# Recognition of a SAM domain-containing protein by an antibody Fv

The target was a SAM domain-containing protein from Bilateria, or one domain of it: MSVSLSLPVHQWGTEEVGAWLDFLCLSEYKDIFIGHDVRGAELIHLERRDLKDLGVTKVGHIKRILQGIREINRNSSASEA

The binder began as this antibody Fv: VH: EVQLVESGGGLVQPGGSLRLSCAASGFTGSIVKDHWVRQAPGKGLEWVASIMDEFDITSYADSVKGRFTISADTSKNTAYLQMNSLRAEDTAVYYCARQKGFPLPYWGQGTLVTVSS VL: DIQMTQSPSSLSASVGDRVTITCRASQSTSLNLAWYQQKPGKAPKLLIYSVSNLASGVPSRFSGSRSGTDFTLTISSLQPEDFATYYCQQHSSDRLTFGQGTKVEIK

This is the structural model for those sequences.
Amino acid sequence: MSVSLSLPVHQWGTEEVGAWLDFLCLSEYKDIFIGHDVRGAELIHLERRDLKDLGVTKVGHIKRILQGIREINRNSSASEA
Amino acid sequence: EVQLVESGGGLVQPGGSLRLSCAASGFTGSIVKDHWVRQAPGKGLEWVASIMDEFDITSYADSVKGRFTISADTSKNTAYLQMNSLRAEDTAVYYCARQKGFPLPYWGQGTLVTVSS
Amino acid sequence: DIQMTQSPSSLSASVGDRVTITCRASQSTSLNLAWYQQKPGKAPKLLIYSVSNLASGVPSRFSGSRSGTDFTLTISSLQPEDFATYYCQQHSSDRLTFGQGTKVEIK
């Protein structure tokens, strides 16, 4: 039995972004992402500099977020195929 | 479609060891969390361990820490639970579950581990 | 750890009844709260994810809601196939926790 995925990423609000951070074991950044109104539309375009401006300074965490963003984008392309 | 199949359960004496496998198929992408969840006879669900192999992150329930080791082989799309120093209270059906993003929709059928003299 | 306190632990109901099961989280889970159905001898089946979204193939008589850290699973009109045990589960941290379960039995 297949399970329907949640909202398309461009429809994510700050709570969905927060839940995505939980998935990545990065719950410590939820408050700052929410406070800066990072929604799905913004999330998918974040770059290293943006993450540093948000206070994500640990290189390992930056890479994890960027890899997660790439996975979101890859899955969007795969679902279209 | 997506399937998870557990194997490796059986009867073992206290103090013994077993290795459980969870073979996944039908999945694409690389960022997933694999979980082991157990259920003792007549009891509820108890989380055991999780792995996000892409980032080498593991976590364990206190009841199994130091005795159980979760691992994954991404090339075989398989997660493992190495169980050492087994006790009678570890007797349970062991399910694997896989998470991609928000939900934990994918569960295997379970494999029974019985720890008994 | 986020503790999930589920109530009731069991209930008896008739076909057609409205059934309500609750979970209280010891701290915020955000949207990472799910509900599962389990029948004897079977693996848990996802019913509700992200608090209120129905999983694929789940009948519309099931619904989920939240008020703060209190979460509710509702079955609007109980059917014979709904007699099972239900679990809430949070995954807002790297240490998952389940409620203790609610067994729904036929009266």

The site was largely helical. Heavy-chain residues gathered around target Phe23, reaching Trp12 and Trp20 as well as Arg64, Gln67 and Glu71. Light-chain CDR-L1 met target Glu15, Glu16, Ala19 and Asp22, while the CDR-L2 region lay against the target's N-terminal tail.

Numbering runs sequentially along each chain rather than by an antibody scheme. All structures and binding effects described here were computed, not measured. Each step altered the working design, meaning the best one so far.

## CDR-H3 and CDR-L1

The first step swapped heavy-chain phenylalanine 102 to leucine. Its ring had rested against target Trp12, Glu16, Ala19 and Trp20. The swap severely impaired predicted binding and was dropped. No reliable complex emerged, suggesting that a smaller aliphatic side chain could not replace the ring beside the tryptophans.

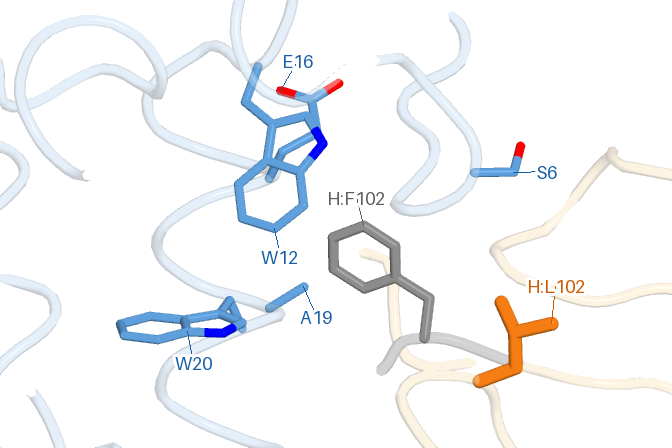
Heavy-chain phenylalanine 102 (old, gray) to leucine (new, orange), with target Trp12, Glu16, Ala19 and Trp20 in blue. Dashes in these pictures mark polar contacts in a single prediction; a bond that most other predictions lack is treated as absent in the text.

Next, light-chain threonine 29 and leucine 31 both went to isoleucine. The threonine had grazed target Asp22, and the leucine had lain against Glu15 and Glu16. The pair favored modelled binding and entered the working design. Light-chain Ile29 made no lasting contact, but Ile31 added target Ala19, and light-chain Ser30 moved its hydrogen bond from target Asp22 to Glu15. Isoleucine's branching may have suited this helix, although neither swap was tested alone.

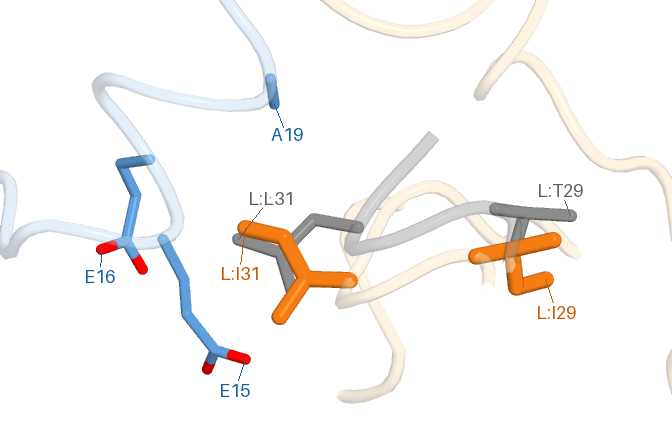
Light-chain threonine 29 and leucine 31 to isoleucine, with target Glu15, Glu16 and Ala19.

## CDR-H1 and the surrounding contacts

The third step took heavy-chain lysine 33 to arginine and phenylalanine 55 to leucine, with light-chain serine 30 to threonine and tyrosine 49 to serine. The lysine and tyrosine had hydrogen-bonded to the target backbone at Phe23 and Leu5, respectively, and the serine to Glu15; the phenylalanine had covered Arg64 and Gln67. When these swaps were introduced, predicted binding was greatly weakened, and they were discarded. The binder could not be placed reliably, and no single cause could be identified.

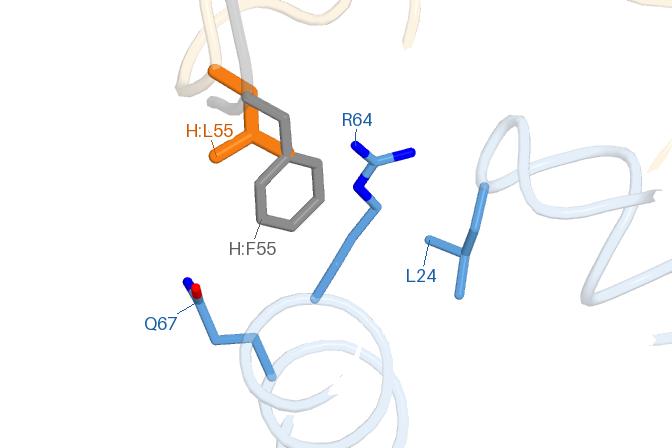
Heavy-chain phenylalanine 55 to leucine, overlaid on the earlier pose beside target Leu24, Arg64 and Gln67.

Heavy-chain valine 32, which only brushed target Phe23, then went to tyrosine. This swap boosted computed binding and was kept. The tyrosine was just as marginal to Phe23, so the contacts did not explain the gain.

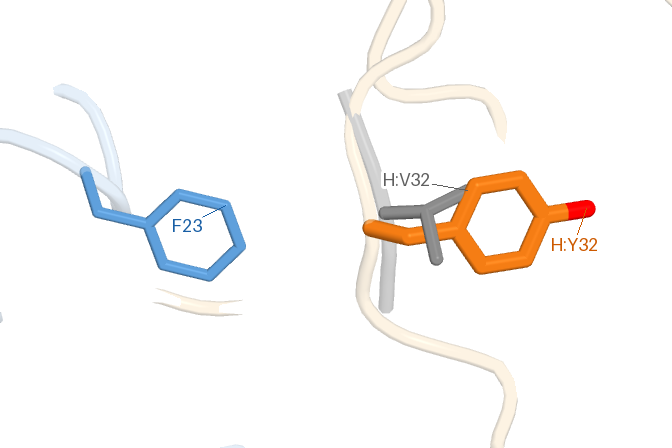
Heavy-chain valine 32 to tyrosine, with target Phe23.

Step five combined heavy-chain glycine 29 to leucine, tyrosine 32 to phenylalanine and glycine 101 to tyrosine with light-chain tyrosine 49 to alanine. The first had skimmed target Glu71 and the next two Phe23, while the light-chain tyrosine had held Leu5. The set had a neutral influence on predicted binding and was not retained. Heavy-chain Leu29 now met target Glu71, and heavy-chain Tyr101 lay among Trp12, Trp20, Phe23 and Ile72. Lost contacts, including the hydrogen bond to target Leu5, may have offset this packing.

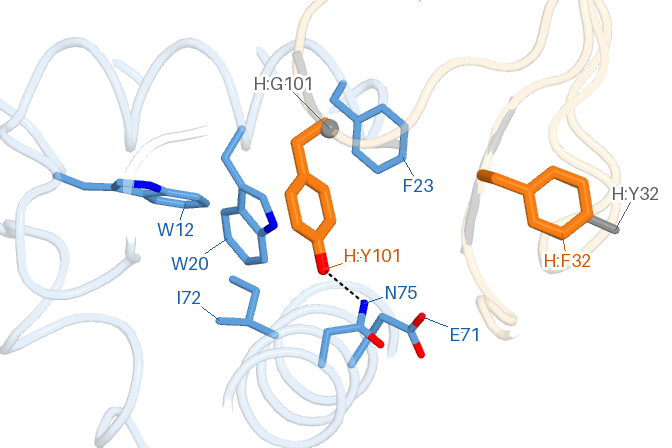
Heavy-chain glycine 101 to tyrosine and tyrosine 32 to phenylalanine, with target Trp12, Trp20, Phe23 and Ile72.

## CDR-H2 and the light-chain loops

The sixth step changed heavy-chain glutamate 54 to threonine, and light-chain isoleucine 31 to phenylalanine, asparagine 32 to histidine and alanine 55 to valine. The glutamate had hydrogen-bonded to target Gln67 and the asparagine to Asp22; the isoleucine had covered Glu15, Glu16 and Ala19, and the alanine had grazed Leu5. Modelled binding was sharply weakened, and the working design stood. Light-chain His32 kept the Asp22 bond and Val55 reached Leu5, but Phe31 retained only Glu15. The Gln67 bond disappeared, as did the salt bridge from light-chain Arg66 to target Glu15. These polar losses probably contributed.

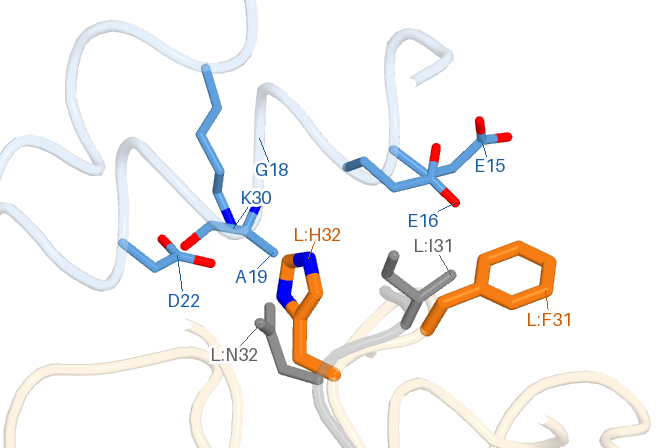
Light-chain asparagine 32 to histidine and isoleucine 31 to phenylalanine, with target Glu15, Ala19 and Asp22.

Light-chain alanine 55, at the fringe of target Leu5, next went to glutamine. The swap did not appreciably alter predicted binding and was set aside. Glutamine reached target Val3 while light-chain Tyr49 lost its bond to the Leu5 backbone, perhaps an even trade.

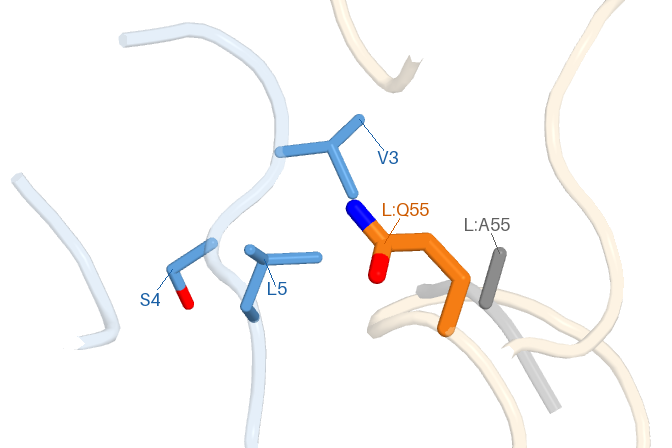
Light-chain alanine 55 to glutamine, with target Val3, Ser4 and Leu5.

Heavy-chain phenylalanine 55, which lay across target Arg64 and Gln67, was then swapped to threonine. This strongly disfavored computed binding and was rejected. No dependable pose remained. Threonine was probably too short to cover those long side chains as the ring had.

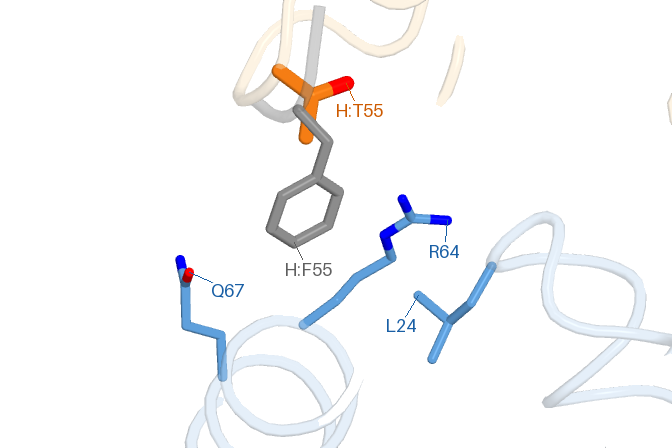
Heavy-chain phenylalanine 55 to threonine, overlaid on the earlier pose beside target Leu24, Arg64 and Gln67.

Step nine took light-chain asparagine 32 to valine. The asparagine had touched target Ala19 and hydrogen-bonded to Asp22. With valine introduced, predicted binding was much weaker, and asparagine stayed. The binder adopted a different pose, with the valine against target Asp31. The Asp22 bond, which valine's side chain cannot make, may have helped orient the Fv.

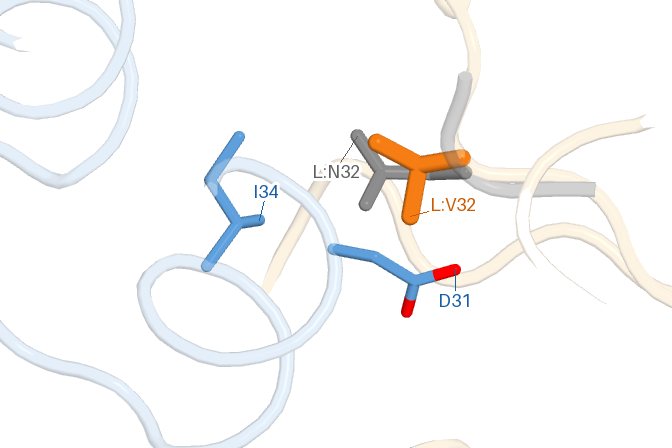
Light-chain asparagine 32 to valine near target Asp31 and Ile34, with the old binder overlaid on the new pose.

Light-chain serine 56, in glancing contact with target Ser4 and Leu5, went to arginine. Modelled binding was essentially unaltered, and the swap was not kept. Arginine leaned on target Val3 but formed no salt bridge, so its charge apparently offered little.

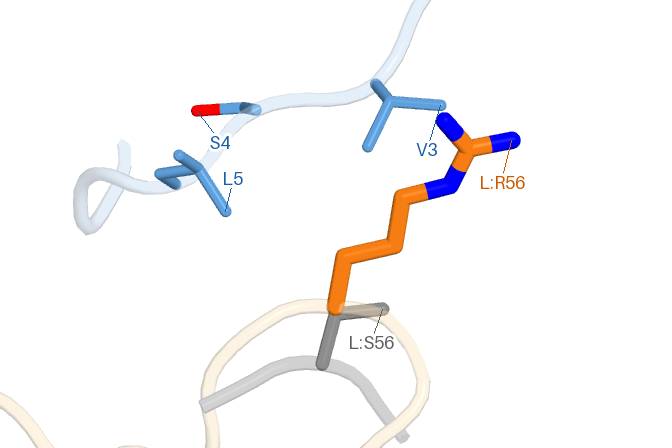
Light-chain serine 56 to arginine, with target Val3, Ser4 and Leu5.

## The surfaces around target Phe23 and Glu15

Step eleven changed heavy-chain isoleucine 31 to threonine, tyrosine 32 to asparagine, isoleucine 57 to valine and lysine 100 to tyrosine. Ile31 had spanned target Phe23, Gln67 and Glu71, Ile57 had met Cys25, and the others had only skirted Phe23 or Glu71. The combination heavily disfavored predicted binding and was dropped. No trustworthy complex was found, possibly because too much nonpolar surface had been trimmed.

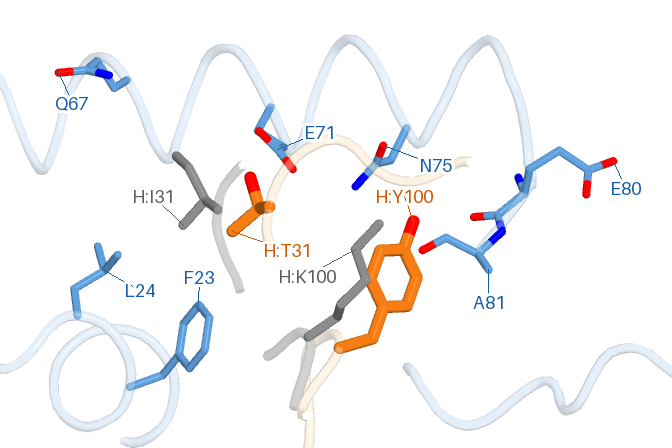
Heavy-chain isoleucine 31 to threonine and lysine 100 to tyrosine, overlaid on the earlier pose beside target Phe23, Gln67 and Glu71.

Light-chain serine 30 to alanine was then paired with isoleucine 31 to valine. The serine had hydrogen-bonded to target Glu15, and the isoleucine had covered Glu15, Glu16 and Ala19. When both were introduced, computed binding fell steeply, and neither was kept. Alanine touched Glu15 without bonding, and valine scarcely reached Glu16. Losing the hydroxyl, the reach or both could account for this.

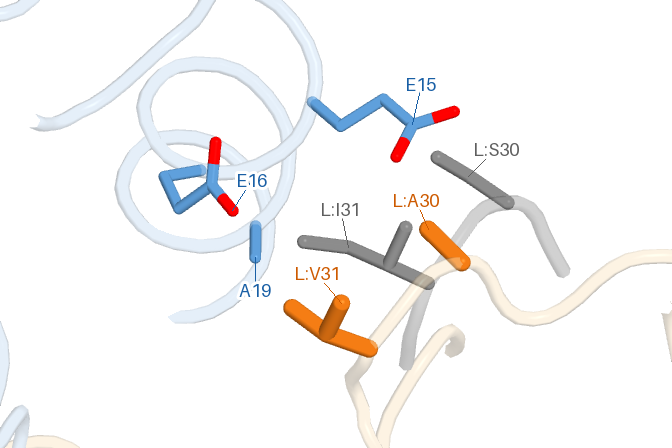
Light-chain isoleucine 31 to valine and serine 30 to alanine, with target Glu15, Glu16 and Ala19.

The next step took heavy-chain phenylalanine 55, on target Arg64 and Gln67, to tyrosine, and light-chain isoleucine 31, on Glu15, Glu16 and Ala19, back to leucine. The pair greatly impaired predicted binding and was discarded. Tyrosine gained a hydrogen bond to Gln67, but the pose shifted and leucine held only Glu15. The new bond apparently did not repay the disturbed packing.

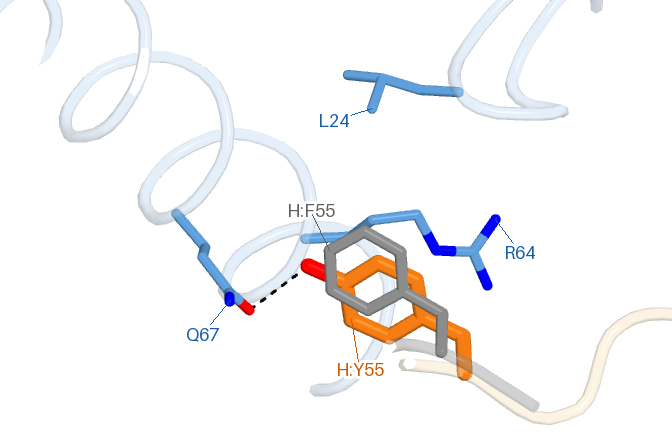
Heavy-chain phenylalanine 55 to tyrosine, with target Leu24, Arg64 and Gln67.

Step fourteen joined heavy-chain tyrosine 32 to tryptophan with light-chain serine 30 to asparagine, isoleucine 31 to methionine and serine 56 to threonine. Both CDR-L1 residues had engaged the target's Glu15 patch, whereas the others had brushed Phe23 and the tail. The set strongly disfavored modelled binding and was rejected. Without a credible pose, the cause remained unclear.

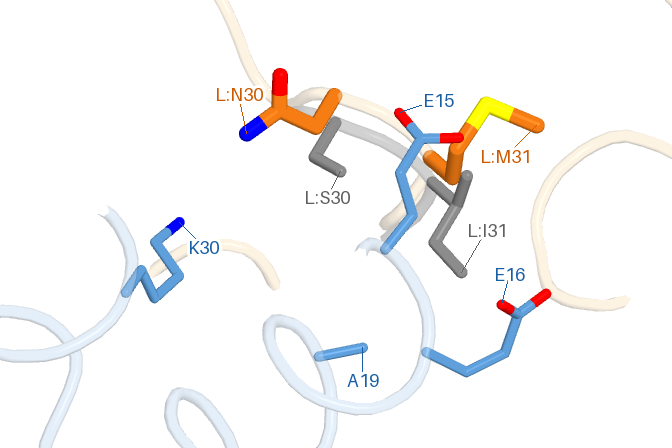
Light-chain isoleucine 31 to methionine and serine 30 to asparagine, overlaid on the earlier pose beside target Glu15, Glu16 and Ala19.

## The heavy-chain loops and the target's tail

Heavy-chain glutamine 99 to histidine came with glycine 101 to isoleucine. The glutamine had rested on target Phe23, which the glycine hardly reached. With these introduced, predicted binding was far weaker, and the working design was unchanged. Yet histidine kept Phe23, and isoleucine contacted target Leu5, Trp12, Ala19, Trp20 and Phe23. Although heavy-chain Pro105 lost Leu5, the contacts did not explain so large a decline.

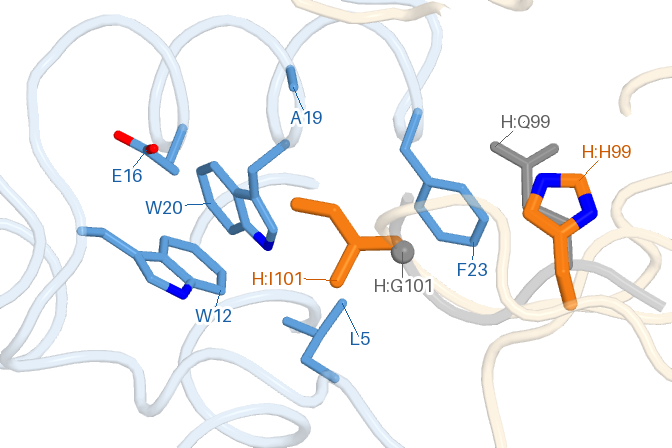
Heavy-chain glycine 101 to isoleucine and glutamine 99 to histidine, with target Leu5, Trp12, Trp20 and Phe23.

Step sixteen changed heavy-chain glycine 29 to phenylalanine, lysine 100 to valine and glycine 101 to valine, plus light-chain alanine 55 to glutamine. All had made only faint contact, at target Glu71, Phe23 or Leu5. Together the swaps boosted predicted binding and were carried forward. Heavy-chain Phe29 bridged target Val3, Ser4 and Leu5 in the tail and Glu71 and Asn75 on a helix. Heavy-chain Val101 nestled against target Leu5, Trp12, Trp20 and Phe23, and heavy-chain Val2 and Phe27 picked up Val3. The other two new residues stayed peripheral, and the glutamine alone had been neutral. Filling the space beside both glycines was the likeliest explanation, though neither swap was isolated.

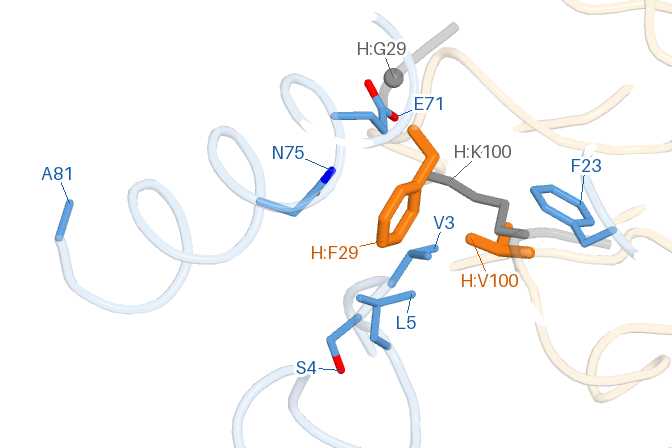
Heavy-chain glycine 29 to phenylalanine and lysine 100 to valine, with target Val3, Leu5, Phe23, Glu71 and Asn75.

Heavy-chain phenylalanine 55 to lysine and valine 101 to threonine followed, with light-chain serine 30 to proline and serine 92 to arginine. The phenylalanine had covered target Arg64 and Gln67, and the valine Leu5 and the aromatic cluster. Ser30 had grazed target Glu15, and Ser92 had grazed Asp22, Ser27 and Lys30. The set disfavored computed binding and was dropped. Lysine hydrogen-bonded to Gln67 and proline remained marginal, but threonine kept only Trp12 and arginine approached target Lys30. Lost hydrophobic packing and charge repulsion were both plausible costs.

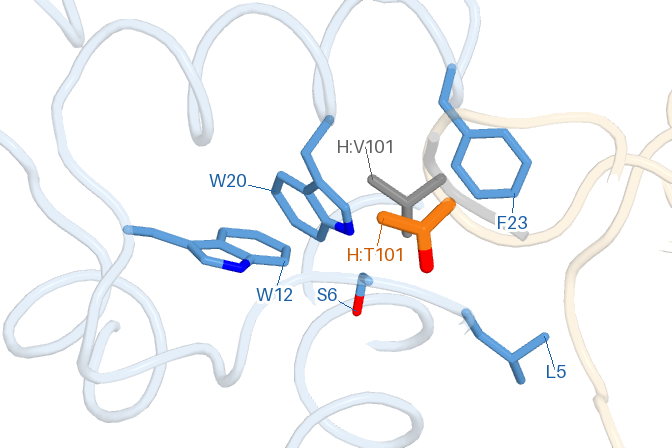
Heavy-chain valine 101 to threonine, with target Leu5, Trp12, Trp20 and Phe23.

Another step took heavy-chain phenylalanine 55, on target Arg64 and Gln67, to isoleucine, and heavy-chain tyrosine 106, on target Val3, to leucine. Predicted binding was weakened, and both rings stayed. Leucine preserved the Val3 contact, but isoleucine lost Gln67, and heavy-chain Phe27 and Phe29 released Val3 and Ser4, respectively. The aliphatic replacements may have covered these surfaces less fully.

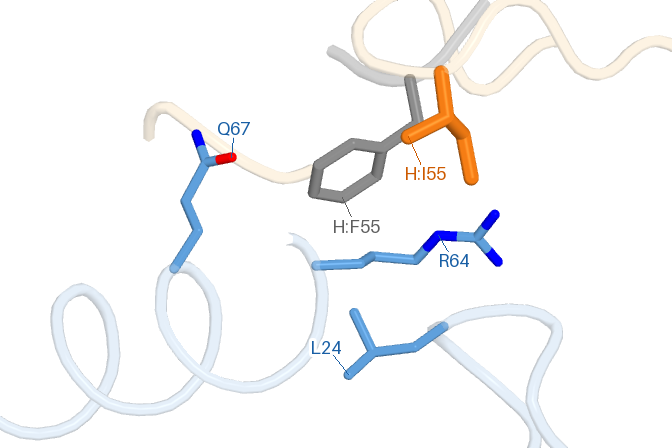
Heavy-chain phenylalanine 55 to isoleucine, with target Leu24, Arg64 and Gln67.

## The interface as a whole

The best design came from step sixteen and was predicted to bind far better than the start, with a confidently modelled interface. It carried heavy-chain Phe29, Tyr32, Val100 and Val101, and light-chain Ile29, Ile31 and Gln55.

Its sequence was: VH: EVQLVESGGGLVQPGGSLRLSCAASGFTFSIYKDHWVRQAPGKGLEWVASIMDEFDITSYADSVKGRFTISADTSKNTAYLQMNSLRAEDTAVYYCARQVVFPLPYWGQGTLVTVSS VL: DIQMTQSPSSLSASVGDRVTITCRASQSISINLAWYQQKPGKAPKLLIYSVSNLQSGVPSRFSGSRSGTDFTLTISSLQPEDFATYYCQQHSSDRLTFGQGTKVEIK

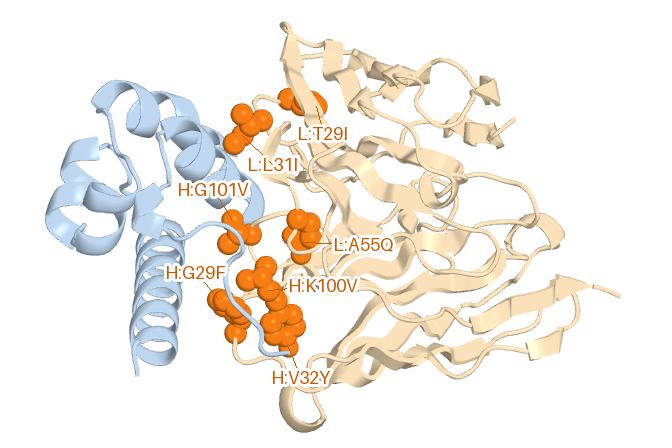
The final complex, with the target pale blue, the binder pale orange and side chains differing from the start as orange spheres.

The predictions favored nonpolar cover for target Trp12, Trp20 and Phe23, supplied by heavy-chain Phe102, Val101 and Ile31. Single swaps supported phenylalanine at heavy-chain 102 and 55, tyrosine at heavy-chain 32, and a hydrogen-bonding asparagine at light-chain 32 facing target Asp22. Combined swaps suggested an aromatic at heavy-chain 29 to bridge tail and helix, a compact hydrophobe at heavy-chain 101, and isoleucine at light-chain 31, with the salt bridge from light-chain Arg66 to target Glu15 intact.

They argued against shrinking heavy-chain Phe102 or Phe55, abandoning the Asp22 bond and, more tentatively, placing positive charge near target Lys30. Longer polar side chains at light-chain 55 and 56 offered little, and extra contacts alone did not guarantee better predicted binding.